The starting design was a nanobody directed at a putative serine/threonine protein kinase from Aquificaceae. All structures and binding effects described here were computed rather than measured.

Target sequence: MRFEEFKSSLENLEKIGEGWRGIVYKAVYNSKQVAVKVAKSPEKEHAIRKEAEILNALKGNHNFPQILVVGEDFFVYEYVEGTPFEKLNLTQKEKLLVYSKLLDIAYYLDSIGISRDEFHDLRKNLLIKSDGNLCLMDFDRATFGKGHNLTQFLQLLRREGLITHEEAISLGKEYRKEPKKTYLHLKTLLERLVQEAT

Starting nanobody sequence: QVQLQESGGGLVQAGGSLRLSCAASGTISSIKYMGWYRQAPGKEREFVAAIESDGSLHYADSVKGRFTISRDNAKNTVYLQMNSLKPEDTAVYYCAVEIYDSDIGVDQMYWGQGTQVTVSS

Co-folded model of the target and the binder:
């Protein structure tokens, strides 16, 4: 099904953005607020379908946008309400709690073979929902394959002064050898830092 | 706010060369895409060339082999080297950049005011 055919199922269709590959609309679909991403031209349709395939692999995990409909030249996902991480003035403890959840997201993506580019700098793409949970946005440059998301996350921790340069290198090497063990070690480290930040 | 400053347009004879520049300034985070579009009188705006953040290059068929796009990430500047210019290349050339707009949660294109390129008659 193409967007022009699907369009009649949408209410209150409003263009909210236009990027390189697609146009994004906000709308109502089956009484839900949704976003709809539509390819700008025939040569962009493959990229739109690839992004939809990535999101479809993430379906059921509410740390990601929840895809509802996939078409030939469009996809529909639930509209996510939240505040970008970059716009919040968080305490050190609150920031560490976000990093602990972000570690889980990075490990999950690596575990299912999705690589999301720029995982070391997600401040604008990470939404904090009203319930305190995270939603990671923007998968237009994500790919299937062995990811290094957790390794990129280590660079975030290093820049925040939470681990040294030498520790980031060592943990990255350990991660490639023993992913789950390294993940659990980092989880324990972040949980300890949260307790100490009181 | 993103601001785009274009330069390098002008009048040139057929077979000549021009180099366009576009500097992005303001609240700049990672720029995913930098590119050029053009619009001739009475025609729709058309894609010319683009360079993505991962280094991927894109060219319209009409300019392949004649135009070269490049970017300087330290200056947030994109360049278009235009060689072997033809009268058909006469147009207003618009710079475009793509940045994720965190307020609305989507990628957004920003456009320059345009620079005139006129190839001799």
């Amino acid at each position: 099904m193409r967007f022009e055919e699907f369009k009649s199922s949408l209410e209150n269709l409003e263009k909210i953005g236009e990027g390189w590959r697609g146009i994004v609309y906000k709308a109502v679909y089956n009484s839900k607020q949704v976003a709809v991403k539509v390819a700008k031209s025939p040569e962009k349709e493959h990229a739109i379908r690839k992004e939809a395939e990535i999101l479809n692999a993430l379906k059921g995990n509410h740390n990601f946008p929840q895809i509802l409909v996939v078409g030939e030249d469009f996809f529909v996902y639930e509209y996510v309400e939240g505040t970008p991480f970059e716009k919040l003035n968080l305490t050190q403890k609150e920031k560490l709690l976000v990093y602990s959840k972000l570690l889980d997201i990075a490990y999950y993506l690596d575990s299912i073979g999705i690589s999301r580019d720029e995982f070391h700098d997600l401040r604008k793409n990470l939404l904090i929902k009203s319930d305190g949970n995270l939603c990671l946005m923007d998968f237009d440059r994500a790919t299937f394959g062995k990811g290094h998301n957790l390794t990129q996350f280590l660079q975030l921790l290093r820049r925040e002064g939470l681990i040294t340069h030498e520790e980031a290198i060592s943990l990255g090497k350990e991660y490639r050898k023993e992913p789950k063990k390294t993940y659990l070690h980092l989880k324990t480290l972040l949980e300890r830092l949260v307790q100490e930040a009181t | 706010q993103v601001q785009l400053q274009e330069s390098g347009g002008g009048l040139v004879q057929a077979g000549g060369s021009l180099r366009l520049s576009c500097a992005a300034s303001g609240t700049i985070s990672s720029i995913k895409y930098m590119g050029w579009y053009r619009q001739a009188p009475g025609k729709e705006r058309e894609f010319v060339a683009a360079i993505e953040s991962d280094g991927s290059l894109h060219y319209a068929d009409s300019v392949k082999g004649r135009f070269t796009i490049s970017r300087d990430n330290a200056k947030n500047t994109v360049y278009l080297q235009m060689n072997s210019l033809k009268p058909e290349d006469t147009a207003v050339y618009y710079c475009a950049v793509e940045i994720y707009d965190s307020d609305i949660g989507v990628d957004q294109m920003y456009w320059g005011q345009g620079t005139q390129v006129t190839v001799s008659s």

Residues are numbered sequentially along each chain, not by an antibody scheme. The binder's Tyr33, Phe47, Ala50, His58, Glu98 and Met109 gathered around Trp20 in a target loop. Its Lys32 formed salt bridges with target Asp138 and Asp140, and its Glu52 with target Arg21 and Arg141. CDR3 stretched from the target's helical Glu86 and Lys87 to the strand carrying Ile16 and Glu18.

## Candidate 1

The prediction for S53D/I99T/Y100L was a large loss in affinity. In the parent, CDR3 Tyr100 rested against target Lys124, Asn125 and Asp138, while binder Ser53 and Ile99 made little or no contact. The candidate had no reliable pose. Losing the aromatic ring may have mattered, but that substitution was not isolated.

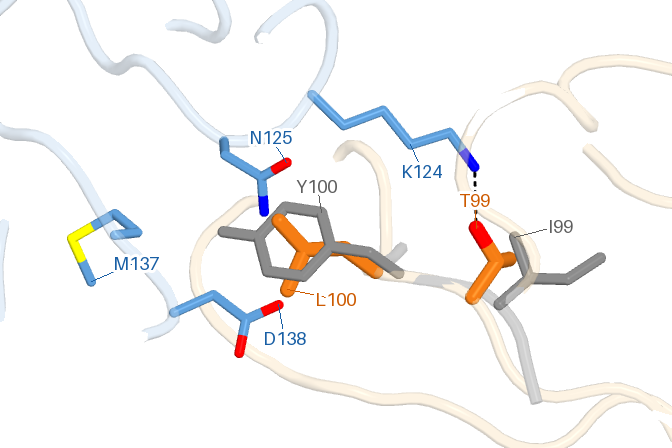
Y100L and I99T near target Lys124, Asn125 and Asp138, with old side chains in gray, new ones in orange and target residues in blue. Throughout, dashed lines are the polar contacts of just the one model drawn; the text follows the consensus of the predictions, so the two can differ.

## Candidate 2

For this binder, S53D/I99L/D103E was predicted to be roughly neutral. CDR2 Asp53 gained a salt bridge to target Arg141 but sat near target Glu118, so attraction and repulsion may have cancelled. Binder position 99 still lacked steady contact, and Glu103 preserved the salt bridge to target Lys87. The parent was retained.

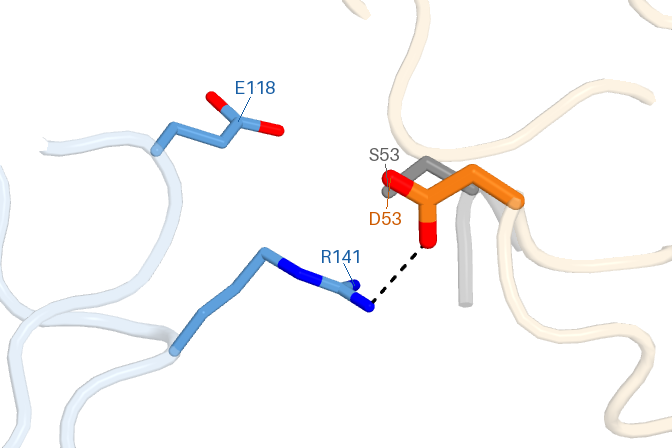
S53D beside target Glu118 and Arg141.

## Candidate 3

With Y100W/S102Q/D103E, binding was expected to increase relative to the parent. In CDR3, Trp100 traded tyrosine's packing on target Lys124 and Asn125 for a hydrogen bond to the Lys124 backbone and contact with Met137, while staying against Asp138. Binder Gln102 kept serine's contacts with target Pro84, Glu86 and Lys124, and the longer Glu103 added packing to its salt bridge with target Lys87. The larger side chains plausibly filled this surface better, and all three were carried forward.

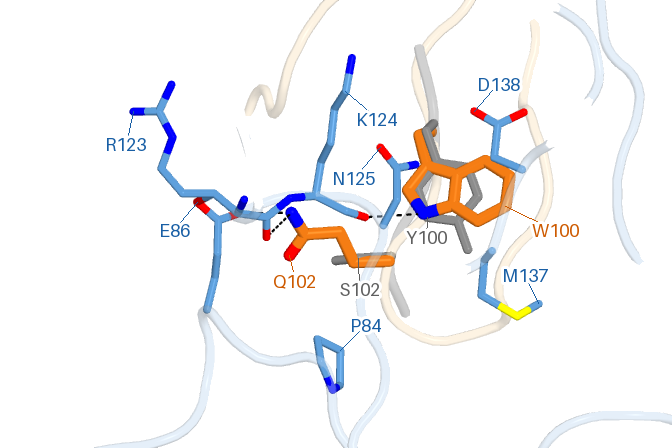
S102Q and Y100W among target Pro84, Glu86, Lys124, Met137 and Asp138.

## Candidate 4

The computed result for K32N/E98D was a large drop in affinity, with no dependable pose. Binder Lys32 had paired with target Asp138 and Asp140, and binder Glu98 had hydrogen-bonded to the backbone of target Trp20. Neutral asparagine cannot form salt bridges, and the shorter aspartate may not have reached that backbone, so either could have been responsible.

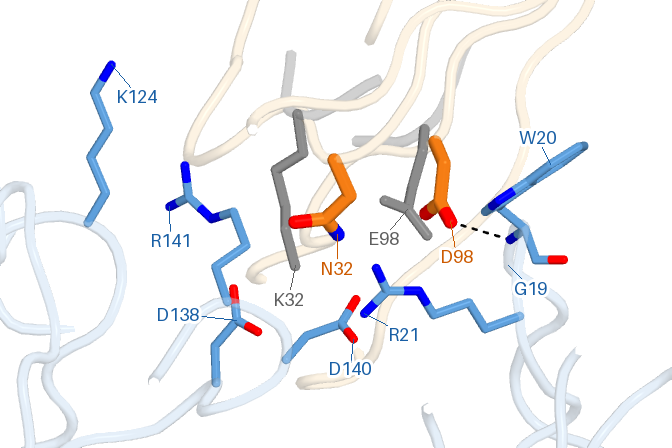
E98D and K32N with target Gly19, Trp20, Asp138 and Asp140.

## Candidate 5

S30F/S53G/V106W was predicted to hinder binding severely. In the parent, Ser30 lay against target Lys124, Ser53 hydrogen-bonded to target Glu118 and Arg141, and Val106 nestled against target Ile16 and Val24. The candidate could not be placed with confidence, leaving crowding by the new rings and loss of the hydrogen bonds as possible causes.

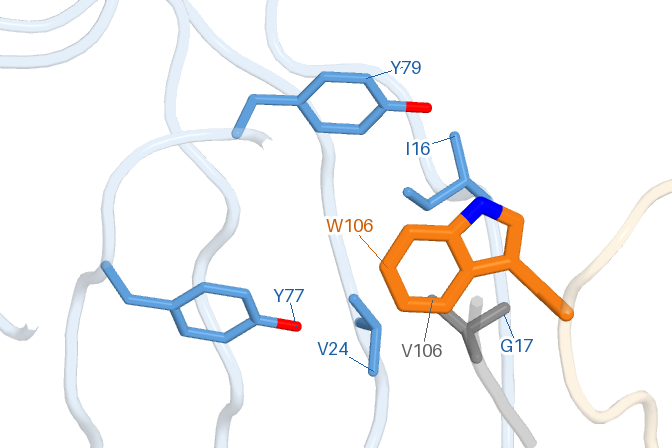
V106W near target Ile16, Val24, Tyr77 and Tyr79.

## Candidate 6

Once S29D/D54N/W100Y was introduced, binding was expected to stay about level with the parent, which was kept. Binder Asp29 only grazed target Lys124, as Asn54 did target Asp117 and Arg141. The restored Tyr100 recovered its original packing. Either aromatic residue therefore seemed acceptable at position 100, although the accompanying substitutions could have masked a difference.

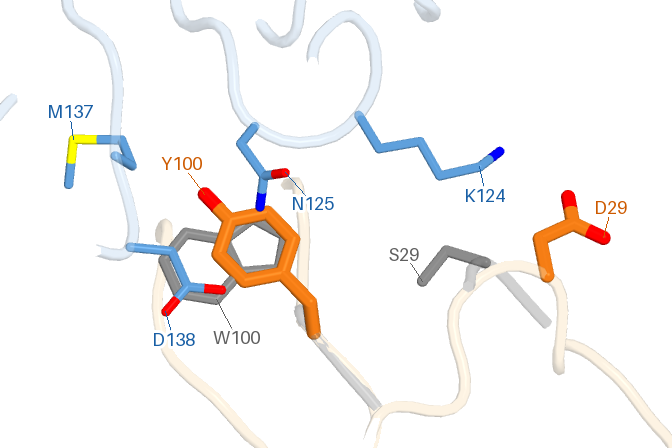
W100Y and S29D with target Lys124, Asn125, Met137 and Asp138.

## Candidate 7

The prediction for D107G was a gain in affinity. CDR3 Asp107 had held a negative charge near target Asp138 and Asp140. Glycine removed it while keeping the backbone hydrogen bond to target Glu18, and binder Gln108 and Met109 made new contacts with that glutamate. Relief of repulsion was the likely cause, perhaps aided by glycine's flexibility. This candidate became the parent.

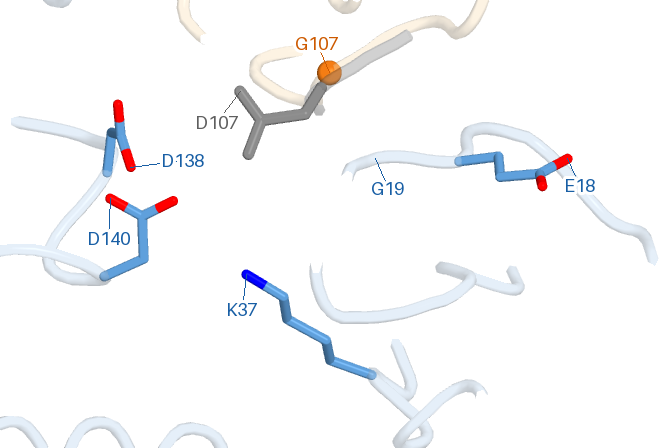
D107G near target Glu18, Asp138 and Asp140.

## Candidate 8

For this binder, S53Y/E98Y was computed to impair binding greatly. Its Ser53 had only brushed target Arg141, whereas its Glu98 had contacted target Gly19 and bonded to the Trp20 backbone. No credible pose emerged. The tyrosines may have been too bulky, though this pairing could not apportion the effect.

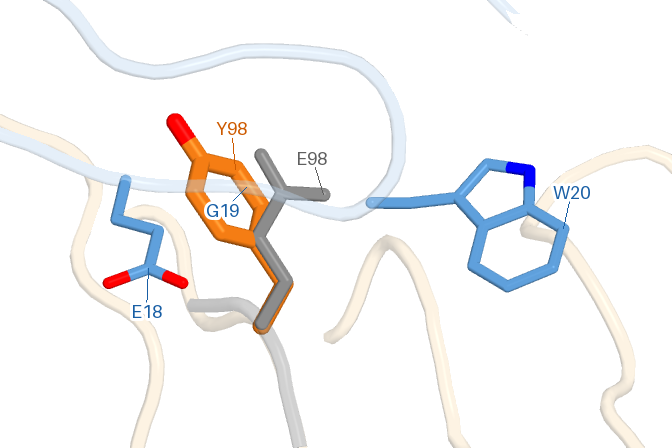
E98Y laid onto the parent's pose, beside target Glu18, Gly19 and Trp20.

## Candidate 9

With D54N, binding was expected to remain near the parent's level. This CDR2 residue lost its salt bridge to target Arg141 but still packed there, and it gained hydrogen bonds with target Asp117 and Glu118. The exchange appeared about even, and the substitution was not adopted.

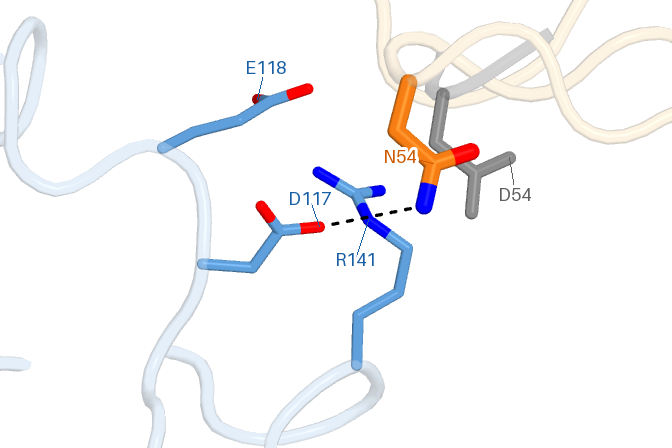
D54N among target Asp117, Glu118 and Arg141.

## Candidate 10

The modelled effect of S30G/G107D was a loss in affinity. Binder position 30 gave up only a marginal contact with target Lys124, while Asp107 returned a negative charge to the vicinity of target Asp138 and Asp140. Together with candidate 7, this pointed to position 107 as the likelier cause.

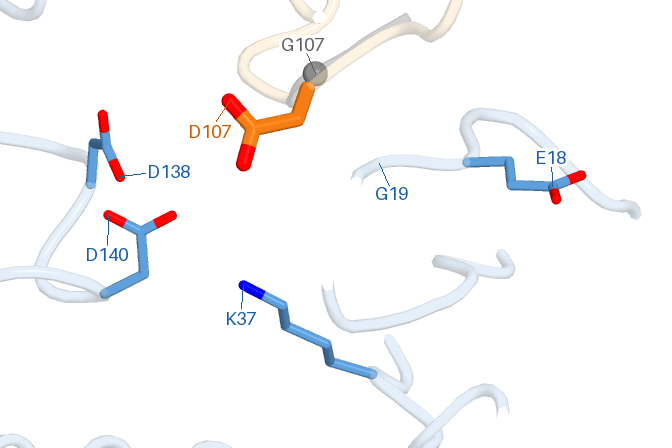
G107D near target Glu18, Asp138 and Asp140.

## Candidate 11

Y33F/E98S/V106P was predicted to weaken binding sharply, and its pose was unresolved. Binder Tyr33 and Glu98 had engaged target Trp20, and binder Val106 had covered target Ile16 and Val24. Phenylalanine lacks tyrosine's hydroxyl, serine lacks glutamate's reach, and proline constrains the backbone, so any of them might have contributed.

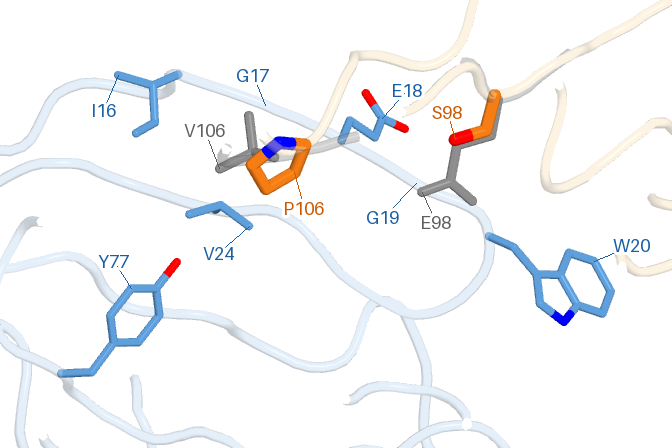
V106P and E98S laid onto the parent's pose, with target Ile16, Gly19, Trp20 and Val24.

## Candidate 12

Once Q102D/G105V was made, binding was expected to fall far below the parent's. Binder Gln102 had hydrogen-bonded to target Glu86, which an aspartate could repel. Binder Gly105 had lightly touched target Met137, and valine might have crowded that spot or strained the loop. Without a trustworthy pose, both explanations remained tentative.

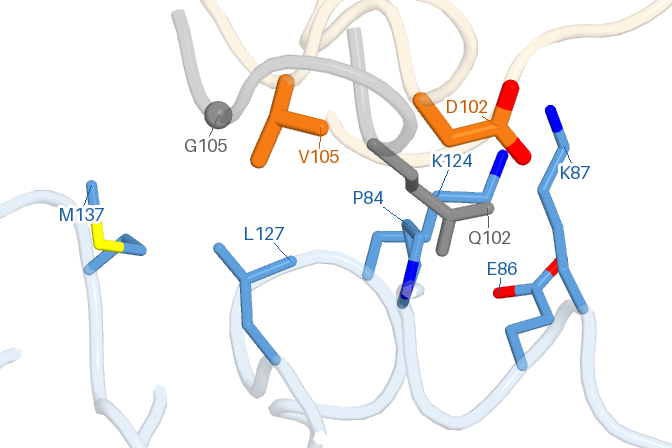
Q102D and G105V near target Pro84, Glu86, Lys124 and Met137.

## Candidate 13

The prediction for S53T/Q108R/M109I was reduced affinity. Binder Thr53 gained a hydrogen bond to target Glu118, and Ile109 preserved methionine's contacts. However, binder Arg108 lost glutamine's hydrogen bond to the backbone of target Ile16, and binder Lys32 came near the similarly charged target Arg141. These costs may have outweighed the gain.

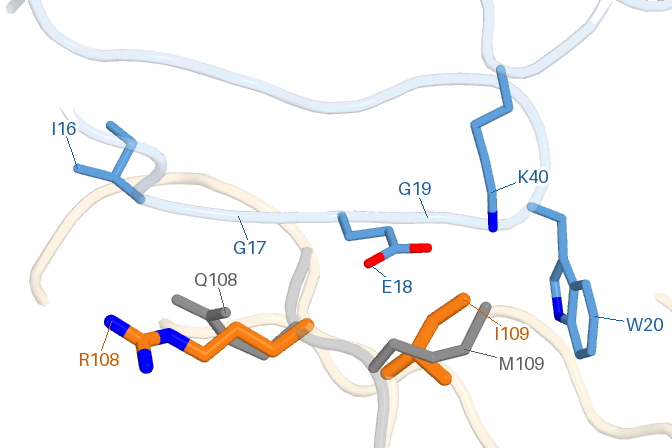
M109I and Q108R alongside target Ile16, Glu18, Gly19 and Lys40.

## Candidate 14

For this binder, I104L/M109E was predicted to help binding. CDR3 Glu109 kept the backbone hydrogen bond to target Glu18 and added a salt bridge to target Lys40, despite lying near Glu18's negative charge. Binder Leu104 touched target Ile16 more lightly than isoleucine had. The salt bridge offered a plausible explanation, but neither substitution was tested alone. Both were carried forward.

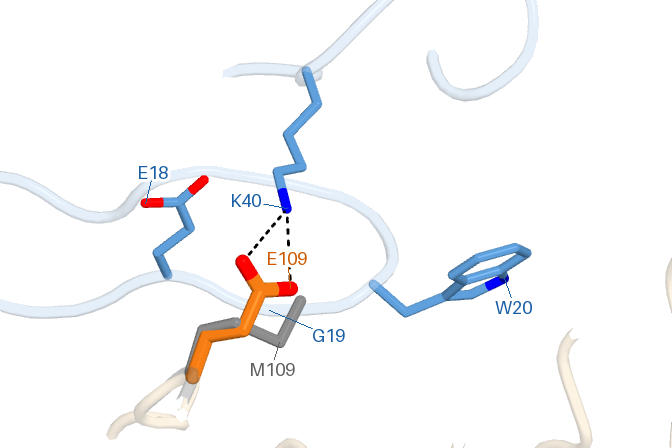
M109E with target Glu18, Gly19, Trp20 and Lys40.

## Candidate 15

With E98Y, binding was expected to decrease steeply relative to the parent. Binder Glu98 had fitted against target Gly19 and hydrogen-bonded to the Trp20 backbone, and replacing it alone left no reliable pose. Because candidates carrying the smaller aspartate or serine also fared badly, the site probably depended on glutamate's particular reach and hydrogen bonding.

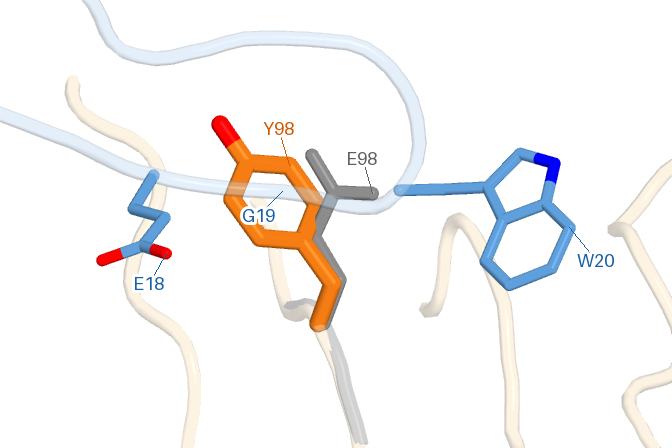
E98Y superimposed on the parent's pose, near target Glu18, Gly19 and Trp20.

## Final design and target preferences

Candidate 14 was the best design, with far better predicted binding than the start and a confidently modelled interface. It carried Y100W/S102Q/D103E/I104L/D107G/M109E, all in CDR3.

Final nanobody sequence: QVQLQESGGGLVQAGGSLRLSCAASGTISSIKYMGWYRQAPGKEREFVAAIESDGSLHYADSVKGRFTISRDNAKNTVYLQMNSLKPEDTAVYYCAVEIWDQELGVGQEYWGQGTQVTVSS

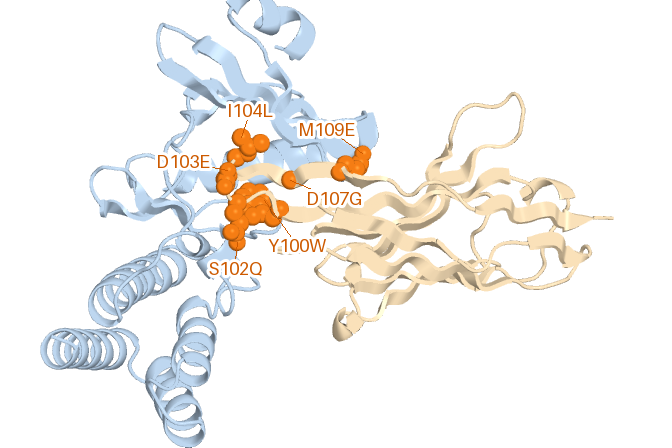
The final complex, with the target in pale blue, the binder in pale orange and side chains that differ from the start as orange spheres.

The predictions favored a binder that enclosed target Trp20 with Tyr33, Phe47, Ala50 and His58, and held its backbone with Glu98. They also favored complementary charges: binder Lys32 against target Asp138 and Asp140, and binder glutamates at 52, 103 and 109 against target Arg21/Arg141, Lys87 and Lys40, respectively. Elsewhere in CDR3, the preferred arrangement was an aromatic residue at 100, a neutral hydrogen-bond donor at 102, compact hydrophobic valine at 106, and glycine at 107 and glutamine at 108 along the target strand.

The clearest things to avoid were replacing binder Glu98 and putting an acid at 107 beside the target's aspartates. Losing binder Lys32 or the ring at 100, placing an acid at 102, and adding bulk at 105 or 106 were also disfavored, though each was tested only alongside other substitutions.